User: The target is an archaeal peptidase C39 domain-containing protein, possibly just one domain of it.

Target sequence: MTKFWNDQKYSECQLVTLWNAAMYYGIDVPTQYGAEYKMECVRAKAIHGAAIASGHLINKLGLKAINGRLNWEWIKTNCPIEFPIFCYRGYHSVLMVDVNTVKKRVLLTNYTKGKLCWVSIDNLIKMHNKRVRPIKWVISDC

Starting binder: SIFEKLLSLASKLENPEIREAMKEQIRQINDLAKDAEPEDPDDNESKEEIARNVFLQFFLSPGEAMEEDKKNDPQLRQVYQKMMDLLQQ

Predicted structure:
Amino acid sequence: MTKFWNDQKYSECQLVTLWNAAMYYGIDVPTQYGAEYKMECVRAKAIHGAAIASGHLINKLGLKAINGRLNWEWIKTNCPIEFPIFCYRGYHSVLMVDVNTVKKRVLLTNYTKGKLCWVSIDNLIKMHNKRVRPIKWVISDC
Amino acid sequence: SIFEKLLSLASKLENPEIREAMKEQIRQINDLAKDAEPEDPDDNESKEEIARNVFLQFFLSPGEAMEEDKKNDPQLRQVYQKMMDLLQQ
Repeated sequence: MTKFWNDQKYSECQLVTLWNAAMYYGIDVPTQYGAEYKMECVRAKAIHGAAIASGHLINKLGLKAINGRLNWEWIKTNCPIEFPIFCYRGYHSVLMVDVNTVKKRVLLTNYTKGKLCWVSIDNLIKMHNKRVRPIKWVISDC
Repeated sequence: SIFEKLLSLASKLENPEIREAMKEQIRQINDLAKDAEPEDPDDNESKEEIARNVFLQFFLSPGEAMEEDKKNDPQLRQVYQKMMDLLQQ
């Protein structure tokens, strides 16, 4: 069952990972590339100058961002984790949605077109864009 | 291989800052792609097919830096299109 989005257009990776985090928790999301999806991308660009996850959308989804960590012992129990990897003079956000503790691998969205894939956490950490912090997405109590 | 063909295309770029940034991106994506395994263990997707799809994910949705450089460097725009043609075969 493919319950996450693995496609995106332009600089939408942060919004796509936020909506994937909502789907991780079973929260309803709009149709990808539909009217509401496009409106939120336009809204984010109007507020931030780029399609960055806004506080408005985060709150609307009932989610809260917690600063993530890069060590395996923390990662093993803290999915879903948004992780910024390198991209041509910037970064690309992916979402860790599961772990394999035996093989020390994580299951990623937004990493390969059309599918989820497993990657080793040691290799993934090497690709971290250090100027951008990982995010653990949690359900907001309020 | 897709990696070697993409690297060869990137090497034709005349602007040295863009050339080296593109080559580095291609090398880093290749290292990631070699490690990737399908979610479904019964999926028969080849390593080359996985690599193609990883490259596609990064190249179909380039960041603002890539779009700005393509605007200012017509050769980059042409080479990038050749890379996309290769990846979308």

All structures and outcomes here come from computational prediction, and none has been confirmed by experiment.

What does Q57M+S61G do to the binder?

Model: The mutant comes out level in the prediction, so the starting design remains the baseline. In helix 3, Met57 keeps Gln57's contact with target Asn110 and Tyr111 but loses Thr112 and Lys113. Gly61 gives up a loop hydrogen bond to target Gln8. New contacts elsewhere may compensate.

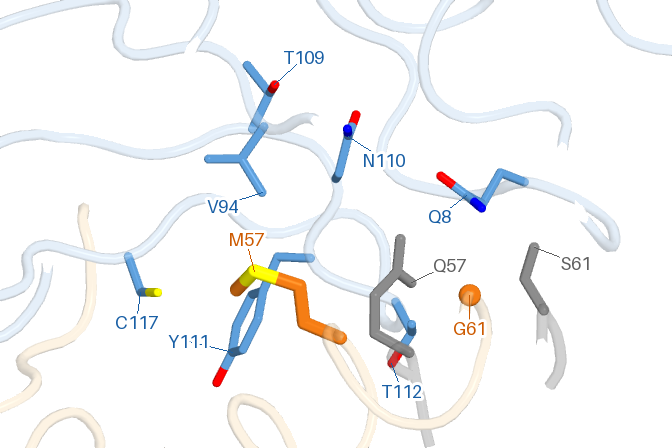
Q57M+S61G near target Gln8, Asn110 and Tyr111, with old side chains gray, new ones orange and target residues blue. Each close-up shows one of several predicted models, with close polar atoms joined by dashes; the text counts only contacts that most of the models share.

User: What about E37K+F58K?

Model: It falls far behind, in a different pose. Loop residue Glu37 has a salt bridge to target Arg105 and a backbone hydrogen bond to Trp118; Lys37 holds neither. Lys58 loses Phe58's fit against target Ile85, Cys87 and His92. Charge repulsion at 37 or a charge in nonpolar surroundings at 58 could be responsible.

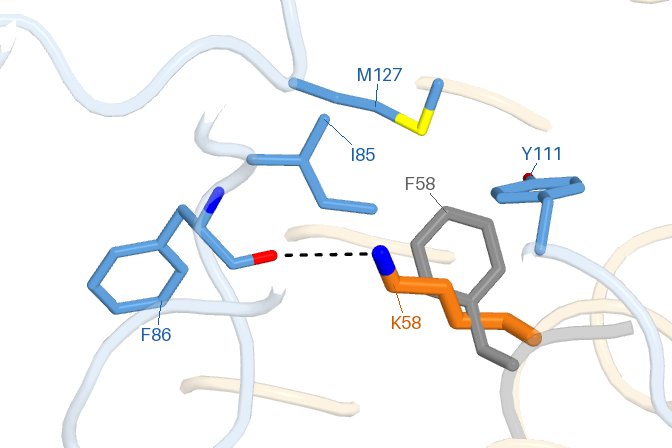
F58K near target Ile85, Tyr111 and Met127, with the old binder overlaid on the new pose.

User: And I29V?

Model: The prediction is essentially unchanged. Ile29, in helix 2, has no lasting hold on the target, and valine only grazes target Met127, so the missing carbon probably matters little.

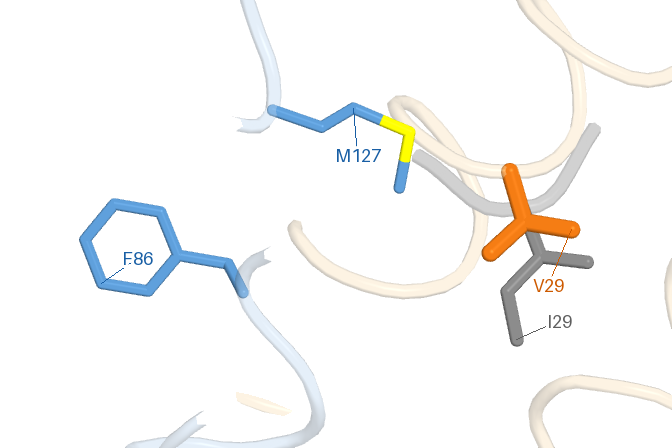
I29V beside target Phe86 and Met127.

User: How does F58H fare?

Model: It comes out ahead and becomes the baseline. Histidine keeps phenylalanine's contacts with target Ile85, Cys87 and His92 and adds Tyr111. A smaller, more polar ring may suit this mix of nonpolar and hydrogen-bonding neighbors.

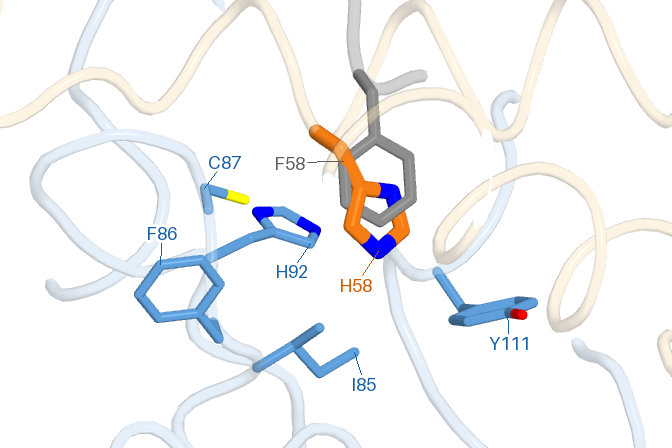
F58H among target Ile85, Cys87, His92 and Tyr111.

User: What happens with A36R?

Model: This mutant lands far behind. Ala36, in the loop after helix 2, nestles against target Tyr111 and Cys117. With arginine, the binder cannot be placed reliably, which suggests there is no room for a long, charged side chain.

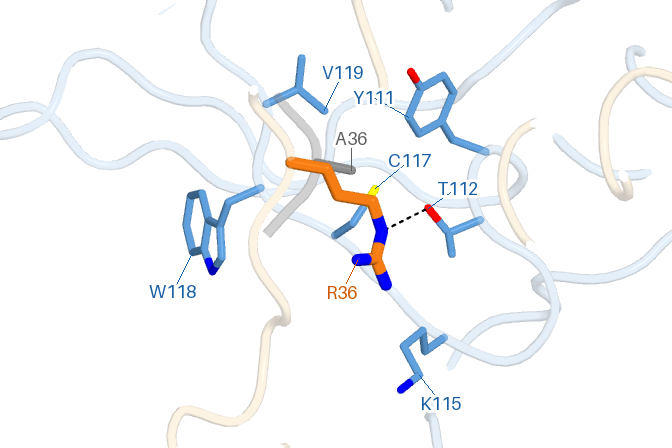
A36R near target Tyr111, Lys115 and Cys117.

User: And E37G+E67N?

Model: The pair trails by a wide margin, and the pose shifts. Gly37 keeps the backbone bond to target Trp118 but loses the Arg105 salt bridge. In helix 4, the shorter Asn67 loses Glu67's hydrogen bond and contact with target Tyr10. Either loss, or glycine's flexibility, might unsettle the fit.

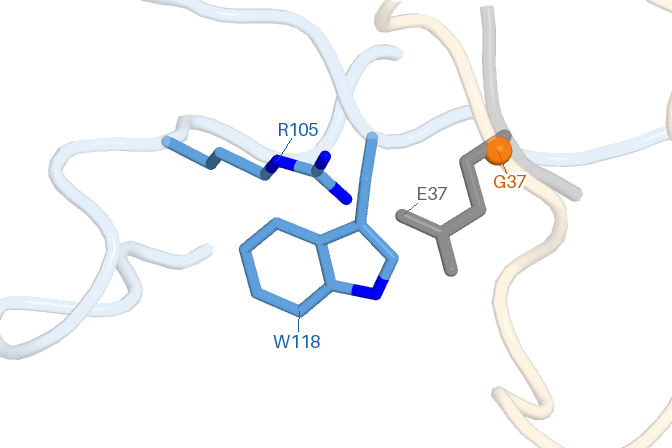
E37G beside target Arg105 and Trp118.

User: What does D43M do?

Model: It comes out behind. Loop residue Asp43 forms a salt bridge with target Lys115, whereas uncharged methionine makes no lasting contact. The binder's Ala36 and His58 also lose contacts, so the cause is uncertain.

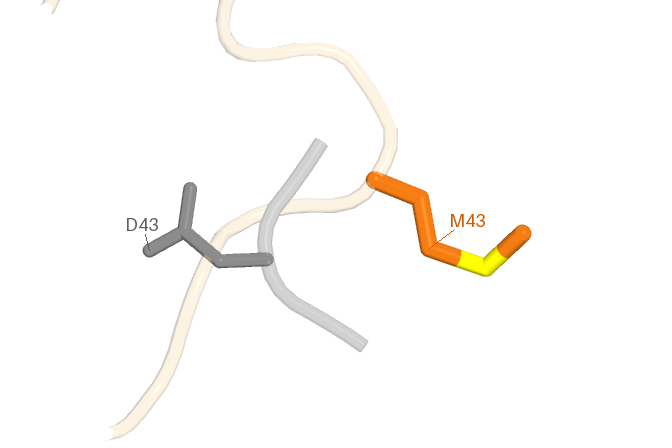
D43M with the old binder overlaid on the new pose and no target residue near enough to draw.

User: How about Q57W+G63T?

Model: The prediction puts it far behind. Trp57 extends beyond glutamine's contacts to target Asn6, Asp7 and Gln8, but loses the backbone bond to His92. Where Gly63 only skims target Arg89, Thr63 meets Cys87 and bonds to Tyr88's backbone. The added bulk may displace other parts of the binder, since Leu32, Ala36 and Pro38 all lose contacts.

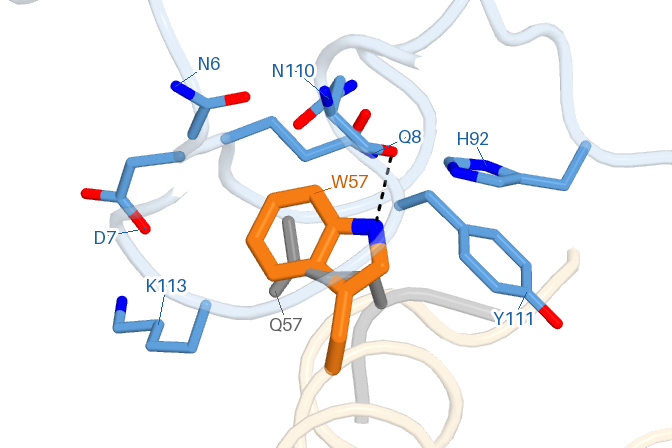
Q57W among target Asn6, Asp7, Gln8, His92 and Asn110.

User: And L32I?

Model: It drops far behind too. Leu32, in helix 2, lies against target Asn123 and Met127 and makes a backbone hydrogen bond to Tyr111. Isoleucine reaches Val119 and Leu124 as well, but that bond disappears, along with contacts from binder Asp35, Ala36 and Pro38. Branching next to the backbone may disturb how this stretch sits.

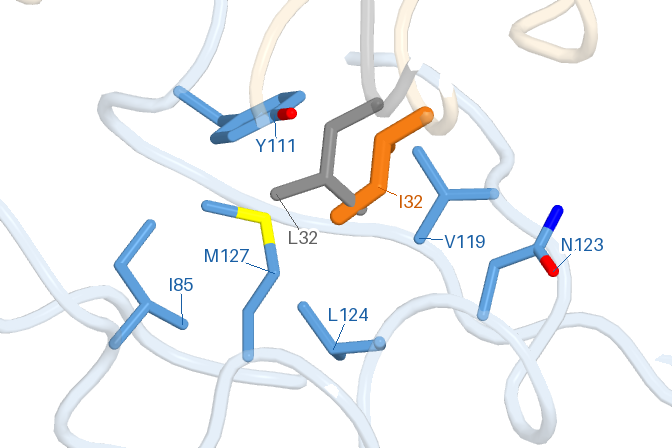
L32I among target Tyr111, Val119, Asn123, Leu124 and Met127.

User: What comes of A21I+D43E?

Model: This mutant moves ahead and is the new baseline. In helix 2, Ala21 touches target Tyr88, and the larger isoleucine also reaches Arg89, plausibly covering more nonpolar surface. Glu43 keeps its charge but loses the Lys115 salt bridge, so that bridge appears dispensable here. Neither mutation can be credited alone.

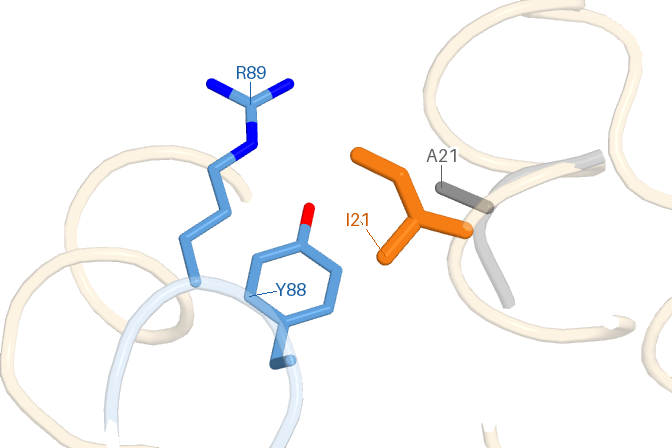
A21I against target Tyr88 and Arg89.

User: What about Q28L+E37V?

Model: It draws level, and the baseline stays. Leu28 touches target Met127 just as glutamine does. Val37 loses the Arg105 salt bridge but keeps the backbone bond to Trp118. That bridge therefore seems unlikely to explain the earlier setbacks involving position 37 by itself.

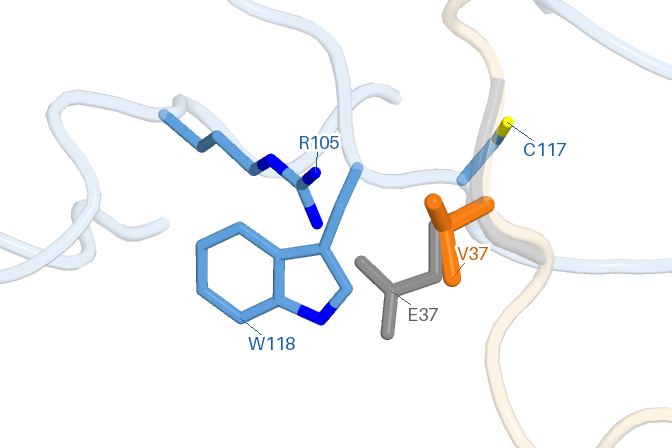
E37V near target Arg105, Cys117 and Trp118.

User: And Q25M+Q28G?

Model: The pair comes out ahead and is carried forward. Met25, in helix 2, stays against target Cys87 and Tyr88, without glutamine's hydrogen bond to the Tyr88 backbone. Gly28 nearly lets go of target Met127, while binder Glu24 gains contact with Phe86. A nonpolar side chain at 25 or extra room at 28 could be helping.

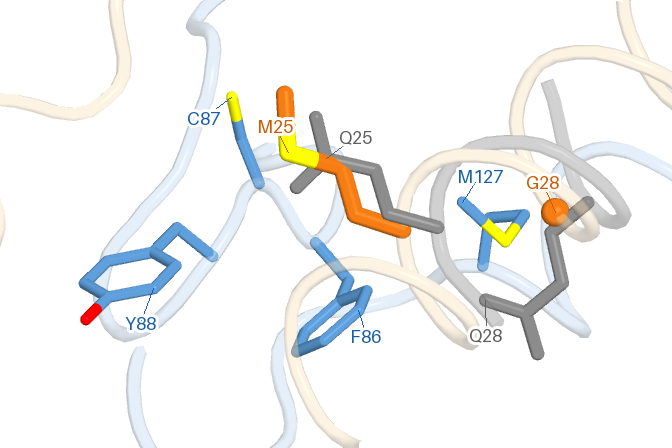
Q25M+Q28G near target Phe86, Cys87, Tyr88 and Met127.

User: How does E39D+P62A compare?

Model: It is neither ahead nor behind. Asp39 keeps glutamate's contacts with target Leu107 and Leu116, including the backbone bond to Leu116, and adds a hydrogen bond to Trp118. Ala62 loses proline's contact with target Tyr10. These loop changes may offset each other, or both may matter little.

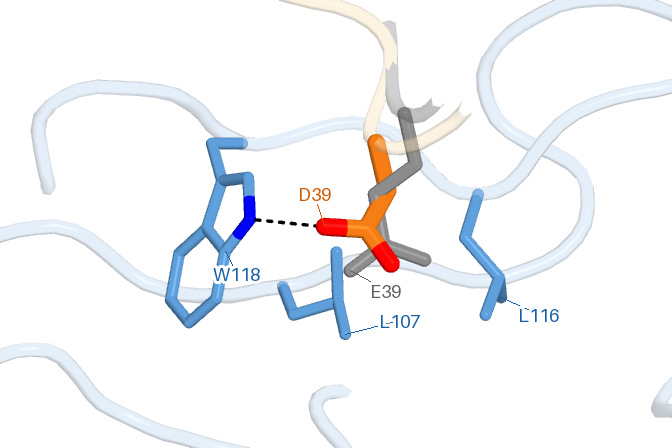
E39D beside target Leu107, Leu116 and Trp118.

User: What about L32A+D35I?

Model: The result is a tie with the baseline. Ala32 loses target Asn123 but keeps Tyr111, backbone bond included, and Met127. Ile35 trades aspartate's polar links to target Arg105, Ser120 and Asn123 for nonpolar contact with Val119, Asn123 and Met127. It may cover surface that the smaller alanine leaves open.

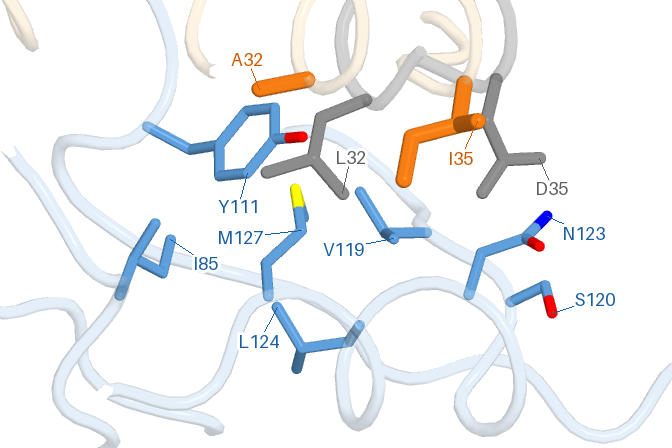
L32A+D35I near target Tyr111, Val119, Asn123 and Met127.

User: And I18Y+L32K?

Model: That mutant ends up far behind. Tyr18, like isoleucine, only brushes target Tyr88 and Arg89. Lys32 leaves target Tyr111 and Asn123, backbone bond and all, and lies against Lys126 and Met127. A positive charge in this largely nonpolar spot is the likelier cause, though the mutations are not separated.

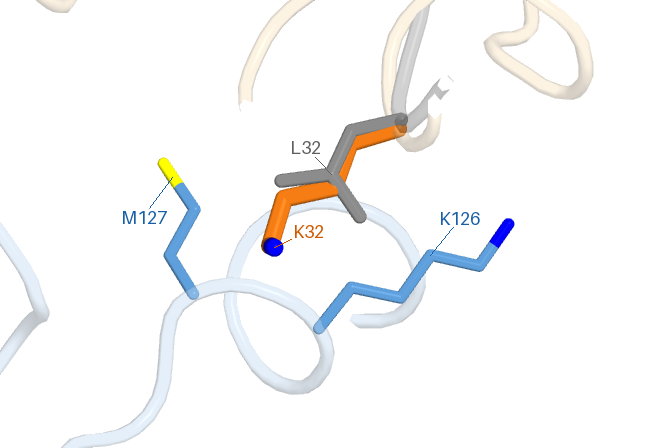
L32K near target Lys126 and Met127, with the old binder overlaid on the new pose.

User: What does Q57M do alone?

Model: It makes no real difference in the prediction. Methionine loses glutamine's hydrogen bond to target Asn110, but stays against Asn110 through Lys113 and reaches Asp7 and Gln8. A flexible side chain of similar length seems sufficient.

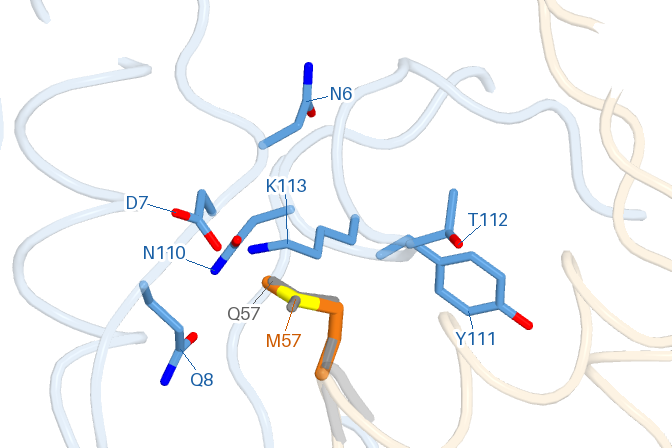
Q57M among target Asp7, Gln8, Asn110, Tyr111 and Lys113.

User: And P62A alone?

Model: It also comes out even. Alanine loses proline's contact with target Tyr10 and only skims Cys87 and Tyr88, so the proline ring appears unnecessary.

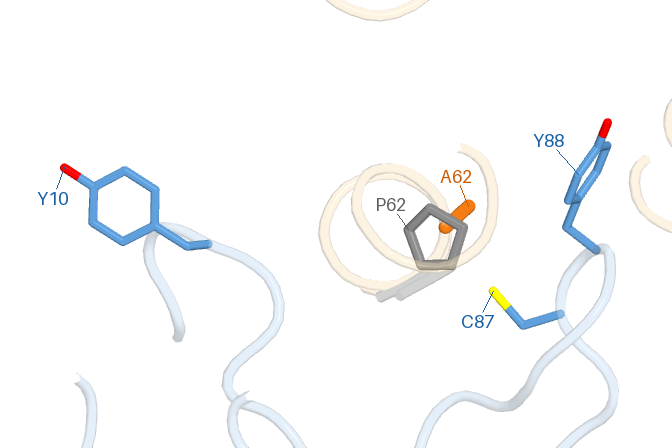
P62A near target Tyr10, Cys87 and Tyr88.

User: Which design is best overall, and what does this target want?

Model: The best carries A21I+Q25M+Q28G+D43E+F58H. It comes out far ahead of the start, with a confidently predicted interface.

Final sequence: SIFEKLLSLASKLENPEIREIMKEMIRGINDLAKDAEPEDPDENESKEEIARNVFLQHFLSPGEAMEEDKKNDPQLRQVYQKMMDLLQQ

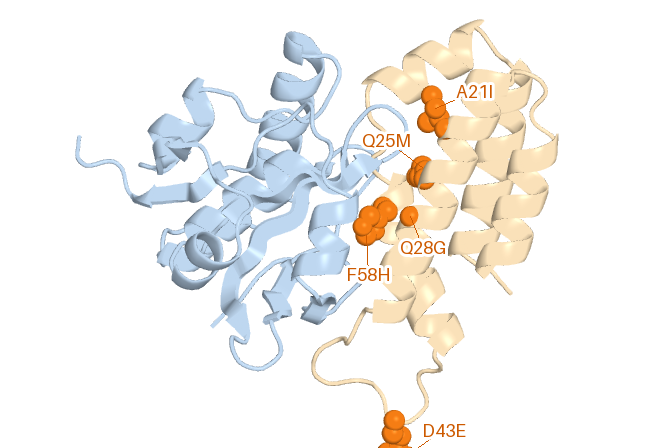
The final complex, with the target pale blue, the binder pale orange and the mutated side chains as orange spheres.

The predictions favor histidine at binder position 58, against target Ile85, His92 and Tyr111, the only gain traced to a single mutation. They also favor nonpolar side chains at 21 and 25 around target Tyr88, though each arrives with a partner mutation.

Position 32 suits leucine, or alanine alongside Ile35, near target Tyr111 and Met127, and 36 is best left small. The loop at 37 and 39 bonds through its backbone to target Trp118 and Leu116, and tolerates valine and aspartate respectively. Position 57 accepts glutamine or methionine against target Asn110 through Lys113. Helix 4 is best left with Glu67 at target Tyr10 and Asp69 at Tyr88 and Arg89, though neither is varied alone.

The predictions disfavor isoleucine at 32, arginine at 36 and methionine at 43. Lysine at 32, 37 or 58, Gly37 with Asn67, and Trp57 with Thr63 are also suspect, on the evidence of paired mutations only.